Editing a nanobody against an Asgard zinc ribbon protein

The target is a zinc ribbon domain-containing protein from the Asgard group.

Target sequence: MDCPVCGRPIIENGEYCKYHDEANSNLYSSYEEWKKALPISWIEYLIEVEERKETGKWVKELIEYFRTIKSL

Starting nanobody, numbered sequentially along the chain: QVQLQESGGGLVQAGGSLRLSCAASGTISKISSGGWYRQAPGKERELVAGISRIGTTEYADSVKSRFTISRDNAKNTVYLQMNSLKPEDTAVYYCAARLYGDLPPLYWGQGTQVTVSS

Computed backbone of the complex, before any changes:
């Protein structure tokens, strides 16, 4: 199966390739830390992460994928 | 260097009001979300009020209906209006904020003392 974000091979028993799988894990872990600090919805969080210059391209690609497929 | 500058603290009698302000300086980046924490002696720091990028607010149960958080994006400032103050509200109040862009996720102010006497 091919990664729905980029077409690379999916990791064993996963949804994404290794790059987008790591990005997905980091995105969710970071959300839990942000949510503990100040109130923030998932949608607001994705917007703020995407706007950061430091955010890597695989995270930005994943966020764009979420917008197009999951109706964010 | 980015700094959050708090103002508006002080001494007030029970039942009184204070308005805290928190402004970001040392950067052109805007506050995306902000909030106020407080810490009384011997207690852990607790979230009092927060306001998200789009204006969604959250309050601690102990201050709900008495405190109002707001923001002025033009002044890059977050406010905490504190009404009907009680001695139990005595604490150091800290501003916390996220800024837009490539900055770290969270900045903290130096703290401002609020003392409510009976």
């Amino acid at each position: 199966m091919d990664c729905p974000v980029c077409g690379r091979p999916i990791i064993e028993n996963g949804e994404y390739c290794k790059y987008h799988d790591e990005a997905n894990s980091n995105l969710y872990s970071s959300y839990e830390e942000w949510k503990k600090a100040l109130p923030i919805s998932w949608i607001e969080y994705l917007i703020e992460v995407e706007e950061r210059k430091e955010t890597g391209k695989w995270v930005k690609e994943l966020i764009e994928y979420f917008r197009t497929i999951k109706s964010l | 260097q980015v700094q959050l500058q708090e103002s508006g603290g002080g001494l007030v009698q029970a039942g009184g009001s204070l308005r805290l302000s928190c402004a970001a300086s040392g950067t052109i980046s805007k506050i995306s979300s902000g909030g106020w924490y407080r810490q009384a002696p011997g207690k852990e720091r607790e979230l009092v009020a927060g306001i998200s990028r789009i204006g969604t607010t959250e309050y601690a149960d102990s201050v709900k209906s008495r405190f109002t958080i707001s923001r002025d994006n033009a002044k890059n400032t977050v406010y905490l209006q504190m009404n009907s103050l009680k001695p139990e509200d005595t604490a150091v109040y800290y501003c916390a904020a996220r800024l837009y862009g490539d900055l770290p996720p969270l900045y903290w102010g130096q703290g401002t003392q609020v003392t409510v006497s009976s």

All structures here are computed rather than measured, so every effect on binding is a prediction.

Round 1 makes p.Gly101Lys in the binder's CDR3, and predicted affinity is about the same. Glycine grazes target Glu51 and Arg52, whereas lysine rests against Glu51. The opposite charges form no salt bridge, and the starting sequence remains the working design.

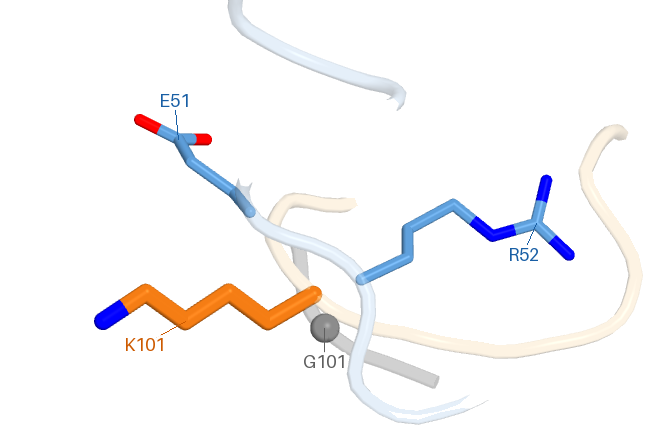
The p.Gly101Lys edit with target Glu51 and Arg52, showing the old side chain in gray, the new in orange and target residues in blue. These views use one predicted model apiece and draw its polar contacts as dashes; a bond that most other predictions lack is treated as absent in the text.

Round 2 tries p.Tyr100Ile, also in CDR3, and the variant ranks higher. Both the aromatic ring and the smaller, branched isoleucine only brush target Glu51, so the contacts do not explain the gain. Ile100 enters the working design.

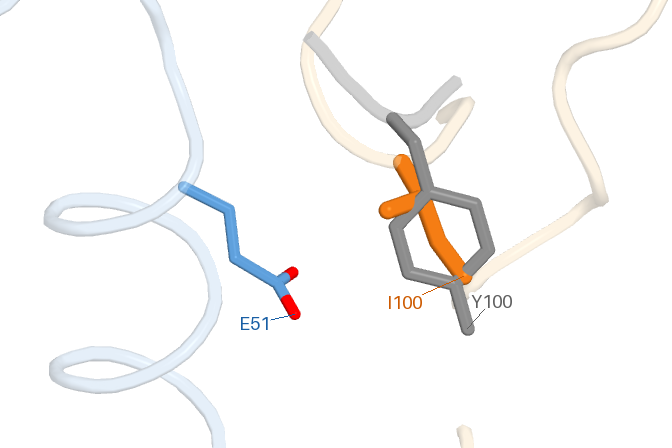
The p.Tyr100Ile edit with target Glu51.

Round 3 combines p.Ile54Leu + p.Asp102Asn, and the ranking holds level. In CDR2, either residue at 54 lies against target Glu44 and hydrogen-bonds to it through the binder's backbone. In CDR3, residue 102 skims target Arg52 with or without its charge. Neither edit is kept.

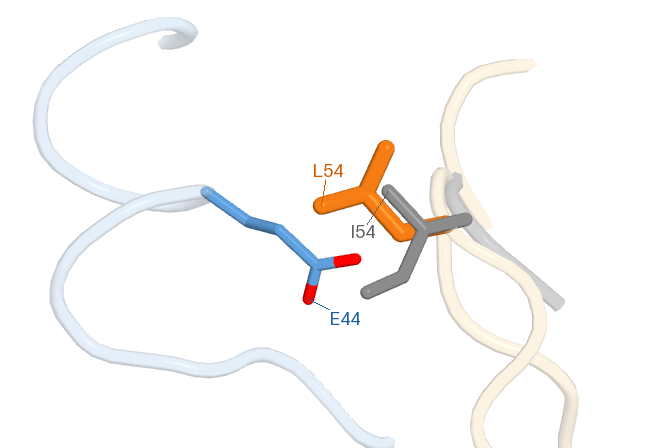
The p.Ile54Leu edit with target Glu44.

In round 4, p.Arg98Val in CDR3 makes the modelled interaction much weaker. Arginine lies against target Trp34 and hydrogen-bonds to its backbone, while the valine variant cannot be placed reliably. Valine probably lacks the necessary reach and hydrogen-bond donors. Arg98 stays.

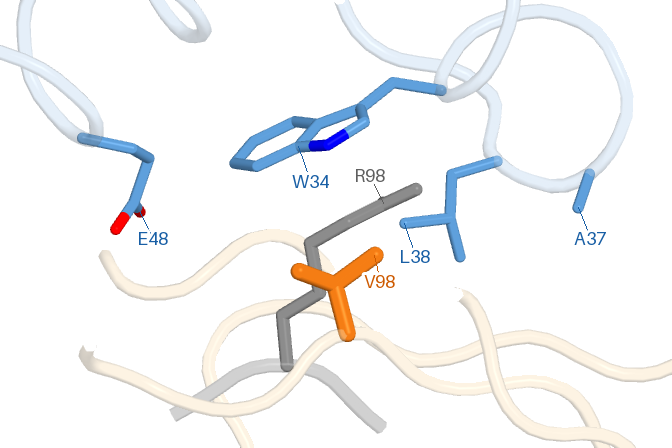
The p.Arg98Val edit with target Trp34, Ala37, Leu38 and Glu48.

Round 5 puts p.Gly34Glu into CDR1, leaving predicted affinity essentially unchanged. Both residues make only glancing contact with target Leu38. Elsewhere, binder Ser33 gains a hydrogen bond to the target's Pro39 backbone and binder Ile100 meets target Glu48, but binder Arg53 loses its salt bridge to target Glu51. These shifts may cancel, and the edit is dropped.

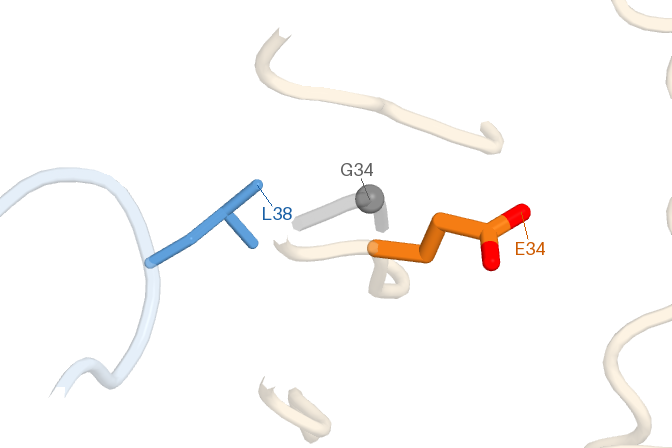
The p.Gly34Glu edit with target Leu38.

Round 6 tests p.Ser52Val in CDR2, which is predicted to bind far worse. Serine sits against target Pro39 and hydrogen-bonds to target Glu44. With valine, no convincing complex emerges, perhaps because a nonpolar branch cannot replace a hydroxyl facing an acid. Serine is retained.

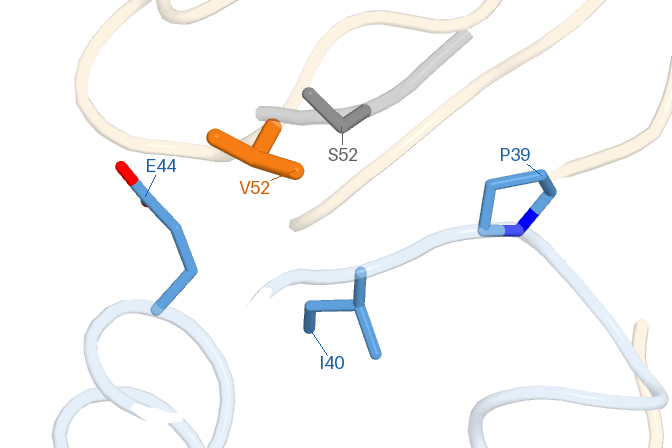
The p.Ser52Val edit with target Pro39, Ile40 and Glu44.

Round 7 tries p.Ser52Leu, and this variant ranks far lower. Leucine cannot supply serine's hydrogen bond to target Glu44 either, and the binder's placement is again uncertain. Lost polarity and added bulk could both matter, and the edit is discarded.

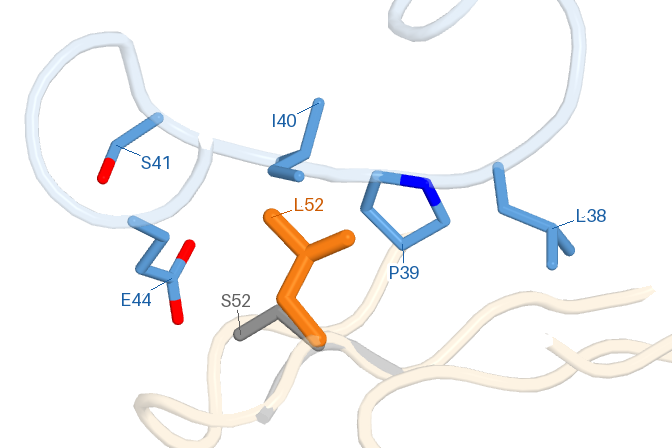
The p.Ser52Leu variant laid onto the earlier pose, with target Leu38, Pro39, Ile40, Ser41 and Glu44.

With p.Leu103Ala in CDR3, round 8 makes the modelled interaction stronger. Leucine lies against target Arg52 and Glu54; alanine instead meets target Trp34 and uses its own backbone to hydrogen-bond to Arg52. Hydrogen bonds also appear from binder Ser33 and Arg98 to the target backbone at Pro39 and Leu38, respectively, and from the binder's Arg53 backbone to target Glu44. Trimming the side chain may let the whole interface settle more closely. Ala103 is carried forward.

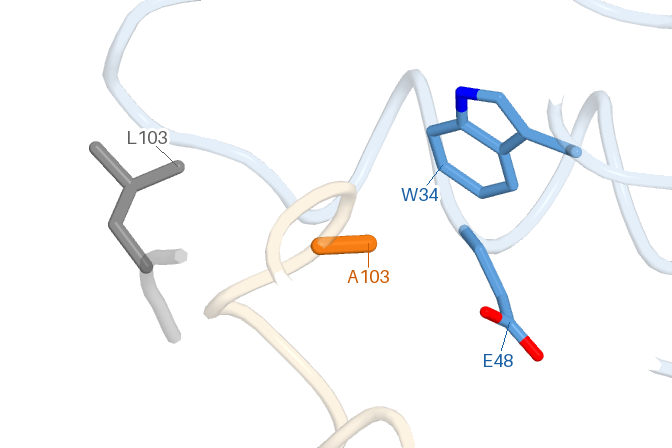
The p.Leu103Ala edit, with the old binder laid onto the new pose, beside target Trp34 and Glu48.

Round 9 makes p.Arg53Leu in CDR2, and the variant is predicted to bind about as well. Salt bridges to target Glu48 and Glu51 disappear, while the binder's backbone bond to target Glu44 survives. The bridges seem to add little net benefit, as is common where water competes for charges. The working design is unchanged.

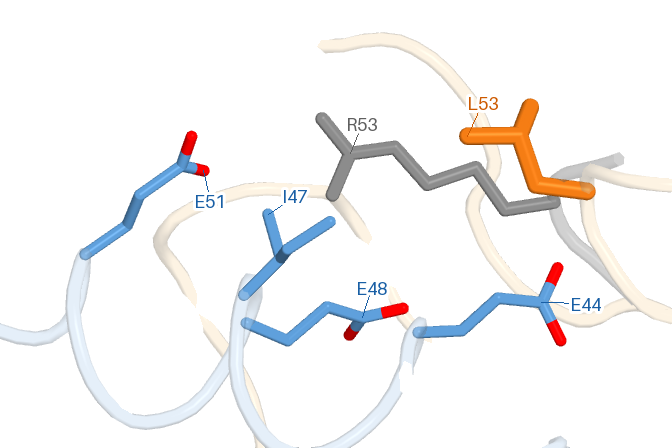
The p.Arg53Leu edit with target Glu44, Ile47, Glu48 and Glu51.

Round 10 introduces p.Ala96Phe at the base of CDR3, and predicted affinity is much lower. Alanine only just reaches target Leu38, and the phenylalanine variant has no dependable bound position. A light contact apparently need not mean room for a ring. Ala96 remains.

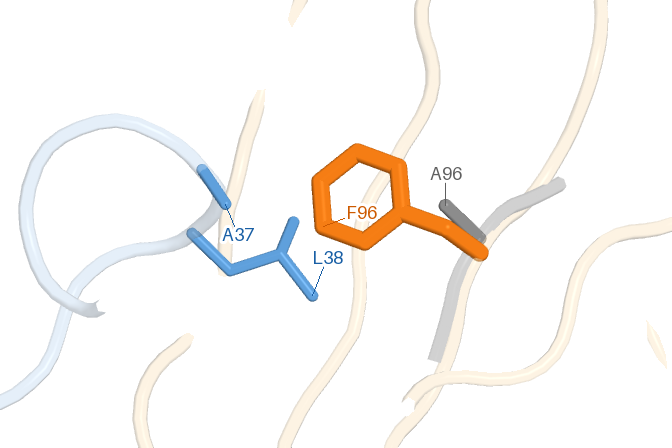
The p.Ala96Phe variant laid onto the earlier pose, with target Ala37 and Leu38.

In round 11, p.Arg98Phe leaves the nanobody far less likely to bind, by the model. Arginine now hydrogen-bonds to the target backbone at Trp34 and Leu38 while resting on Trp34. The variant yields no trustworthy complex and is set aside, suggesting that aromatic bulk cannot stand in for those bonds.

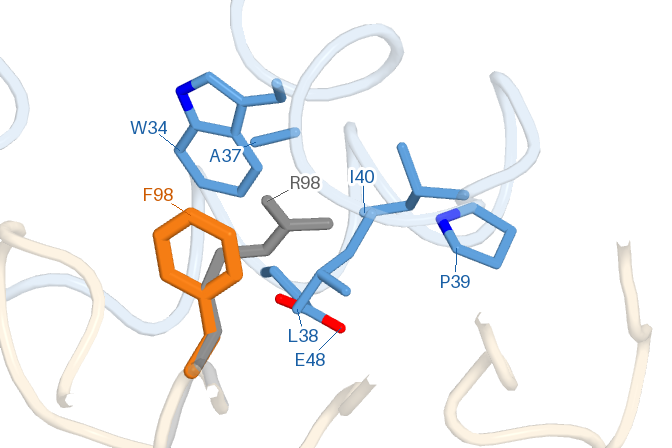
The p.Arg98Phe variant laid onto the earlier pose, with target Trp34, Ala37, Leu38, Pro39, Ile40 and Glu48.

Round 12 pairs p.Ser32Gly + p.Arg98Ser, and the result ranks far lower. The edits remove the CDR1 hydroxyl bonded to target Glu48 and the arginine that reaches target Trp34 and Leu38, leaving the docking unresolved. Earlier rounds make the loss of Arg98 a plausible cause, but the effects are not separated here. Both edits are dropped.

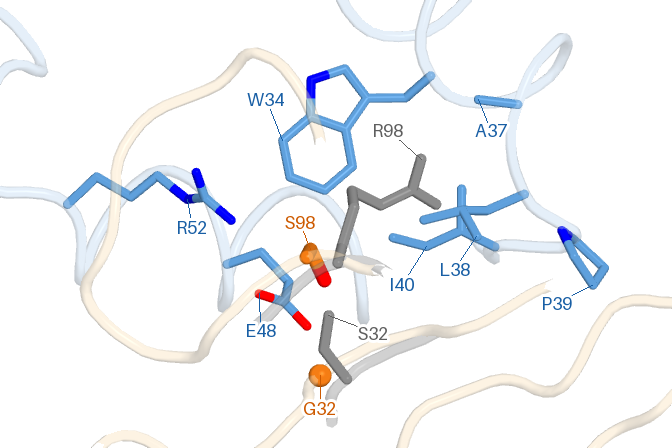
The p.Ser32Gly + p.Arg98Ser edits with target Trp34, Ala37, Leu38, Pro39, Ile40, Glu48 and Arg52.

Round 13 pairs p.Ser32Leu + p.Arg53Leu, and predicted affinity is higher. Binder residue 32 trades its hydrogen bond to target Glu48 for packing against Ile40 and Glu48. Residue 53 again gives up its salt bridges but keeps its backbone bond. The binder's Gly101 backbone gains a hydrogen bond to Glu48, while binder Arg98 loses its bond to target Leu38 and binder Pro104 leaves target Arg52. Since p.Arg53Leu alone is neutral, the gain probably comes from Leu32 covering nonpolar surface, possibly helped by its partner. Both join the working design.

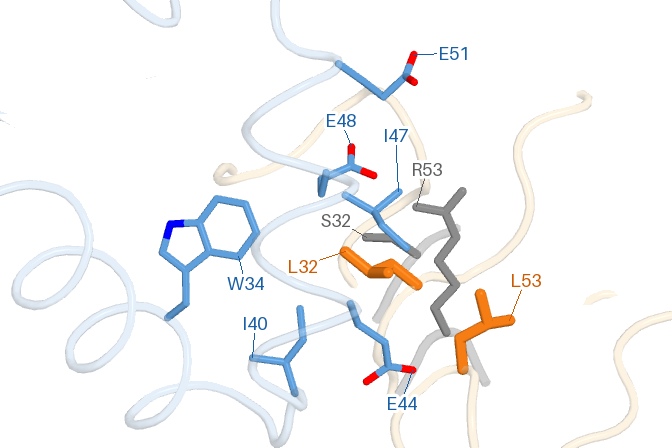
The p.Ser32Leu + p.Arg53Leu edits with target Trp34, Ile40, Glu44, Ile47, Glu48 and Glu51.

Round 14 tests p.Pro104Met in CDR3, and the modelled interaction is about as strong as before. Methionine keeps proline's contact with target Trp34 and also reaches target Arg52, but binder Arg98 loses its bond to the Trp34 backbone. The trade appears even, and proline stays.

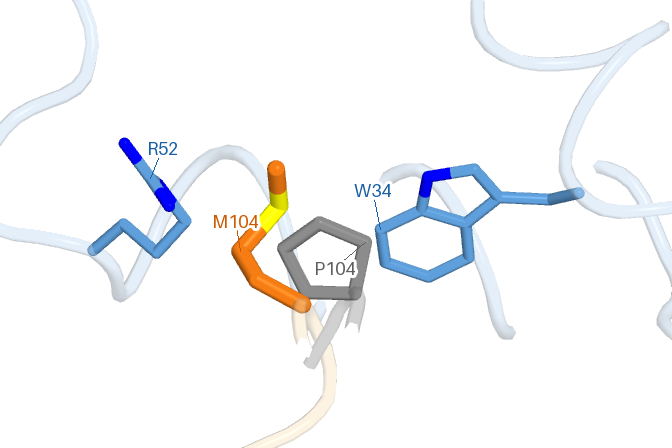
The p.Pro104Met edit with target Trp34 and Arg52.

Round 15 brings p.Gly101Arg, which is predicted to bind much worse. Glycine's backbone hydrogen-bonds to target Glu48, whereas the arginine variant finds no reliable fit. Lysine is tolerated here in round 1, before that bond appears, so the loop may since have adopted a shape that needs glycine. Gly101 is kept.

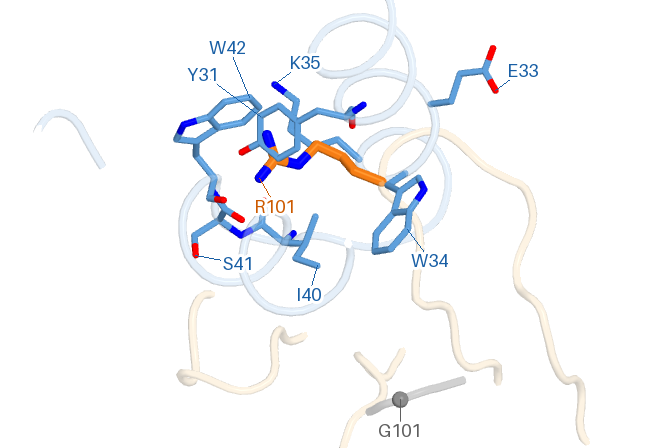
The p.Gly101Arg variant laid onto the earlier pose, with target Tyr31, Glu33, Trp34, Lys35, Ile40, Ser41 and Trp42.

In round 16, p.Ser52Leu + p.Leu99Tyr sends predicted affinity far lower. Beforehand, binder Ser52 bonds to target Glu44 and Leu99 in CDR3 grazes target Glu48; afterward, the complex is too uncertain to read. Round 7 suggests that p.Ser52Leu could account for the drop, so the effect of Tyr99 is unknown. Neither is adopted.

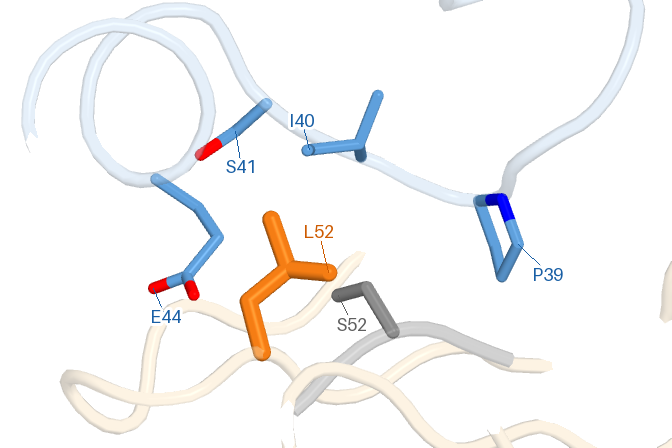
The p.Ser52Leu edit with target Pro39, Ile40, Ser41 and Glu44.

Round 17 makes p.Leu32Asp, and the modelled interaction gets much weaker. Aspartate still touches target Glu48 but loses leucine's contact with target Ile40 and sets one negative charge near another. Repulsion and lost nonpolar packing likely outweigh the restored bond from binder Arg98 to the target's Leu38 backbone. Leu32 stays.

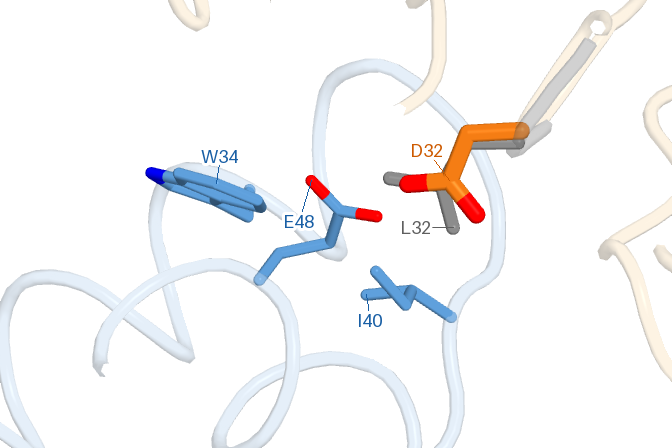
The p.Leu32Asp edit with target Trp34, Ile40 and Glu48.

Round 18 combines p.Lys30Ile + p.Gly101Arg, and by the model the variant is far less likely to bind. Lys30 in CDR1 has no lasting target contact, while the Gly101 backbone bonds to target Glu48. As with p.Gly101Arg alone, no clear binding mode emerges, so arginine is the likelier cause. Both edits are discarded.

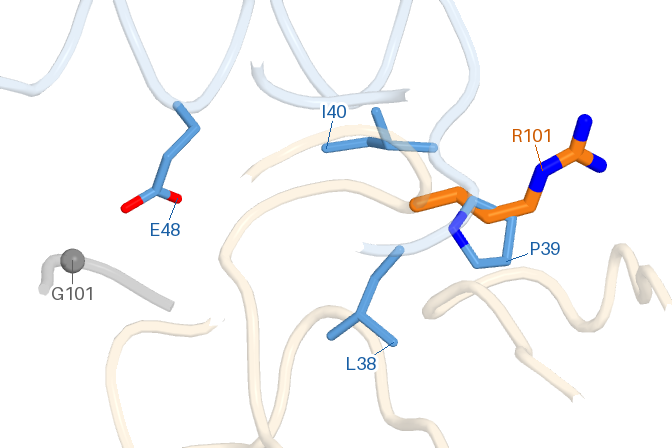
The p.Gly101Arg edit, with the variant laid onto the earlier pose, beside target Leu38, Pro39, Ile40 and Glu48.

Round 19 tries p.Ser33Tyr in CDR1, and it ranks far lower. Serine nestles against target Leu38 and hydrogen-bonds to the target's Pro39 backbone. Tyrosine also carries a hydroxyl, but on a ring probably too large for this spot. The variant cannot be positioned with confidence and is not kept.

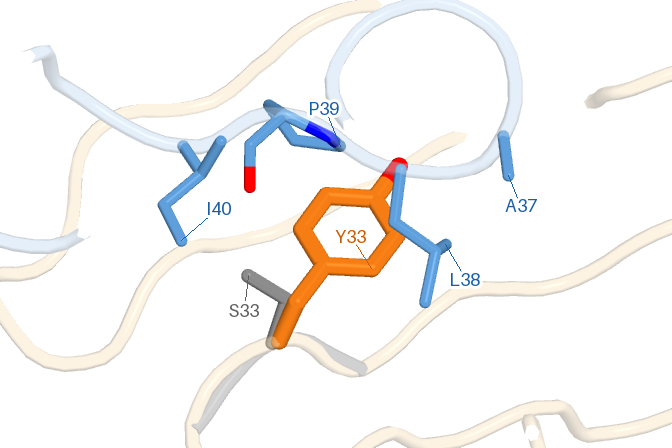
The p.Ser33Tyr variant laid onto the earlier pose, with target Ala37, Leu38, Pro39 and Ile40.

The best design overall is the working design from round 13, carrying p.Ser32Leu + p.Arg53Leu + p.Tyr100Ile + p.Leu103Ala. It ranks far higher than the start, and its interface is predicted with moderate confidence.

Final sequence: QVQLQESGGGLVQAGGSLRLSCAASGTISKILSGGWYRQAPGKERELVAGISLIGTTEYADSVKSRFTISRDNAKNTVYLQMNSLKPEDTAVYYCAARLIGDAPPLYWGQGTQVTVSS

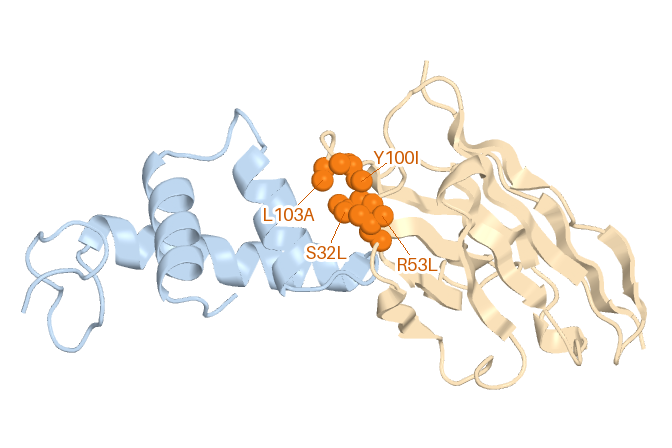
The whole final complex, with the target pale blue, the binder pale orange and side chains that differ from the start as orange spheres.

The predictions favor a binder that covers the target's nonpolar Trp34, Leu38, Pro39 and Ile40 while hydrogen-bonding to the nearby backbone and to Glu44 and Glu48. On the binder, that means a long hydrogen-bond donor, arginine, at 98, small polar serines at 33 and 52, and a nonpolar leucine at 32. It also means alanine at 96 and 103, glycine at 101 in the final loop, and, for unclear reasons, isoleucine at 100. Binder positions 53 and 54 bond through their backbones and tolerate leucine, while Tyr37, Glu58 and Leu106 make contacts that remain untested.

The changes to avoid, by these predictions, are replacing binder Arg98, placing an acid at 32 near target Glu48, and adding bulk at binder positions 33, 52, 96 or 101.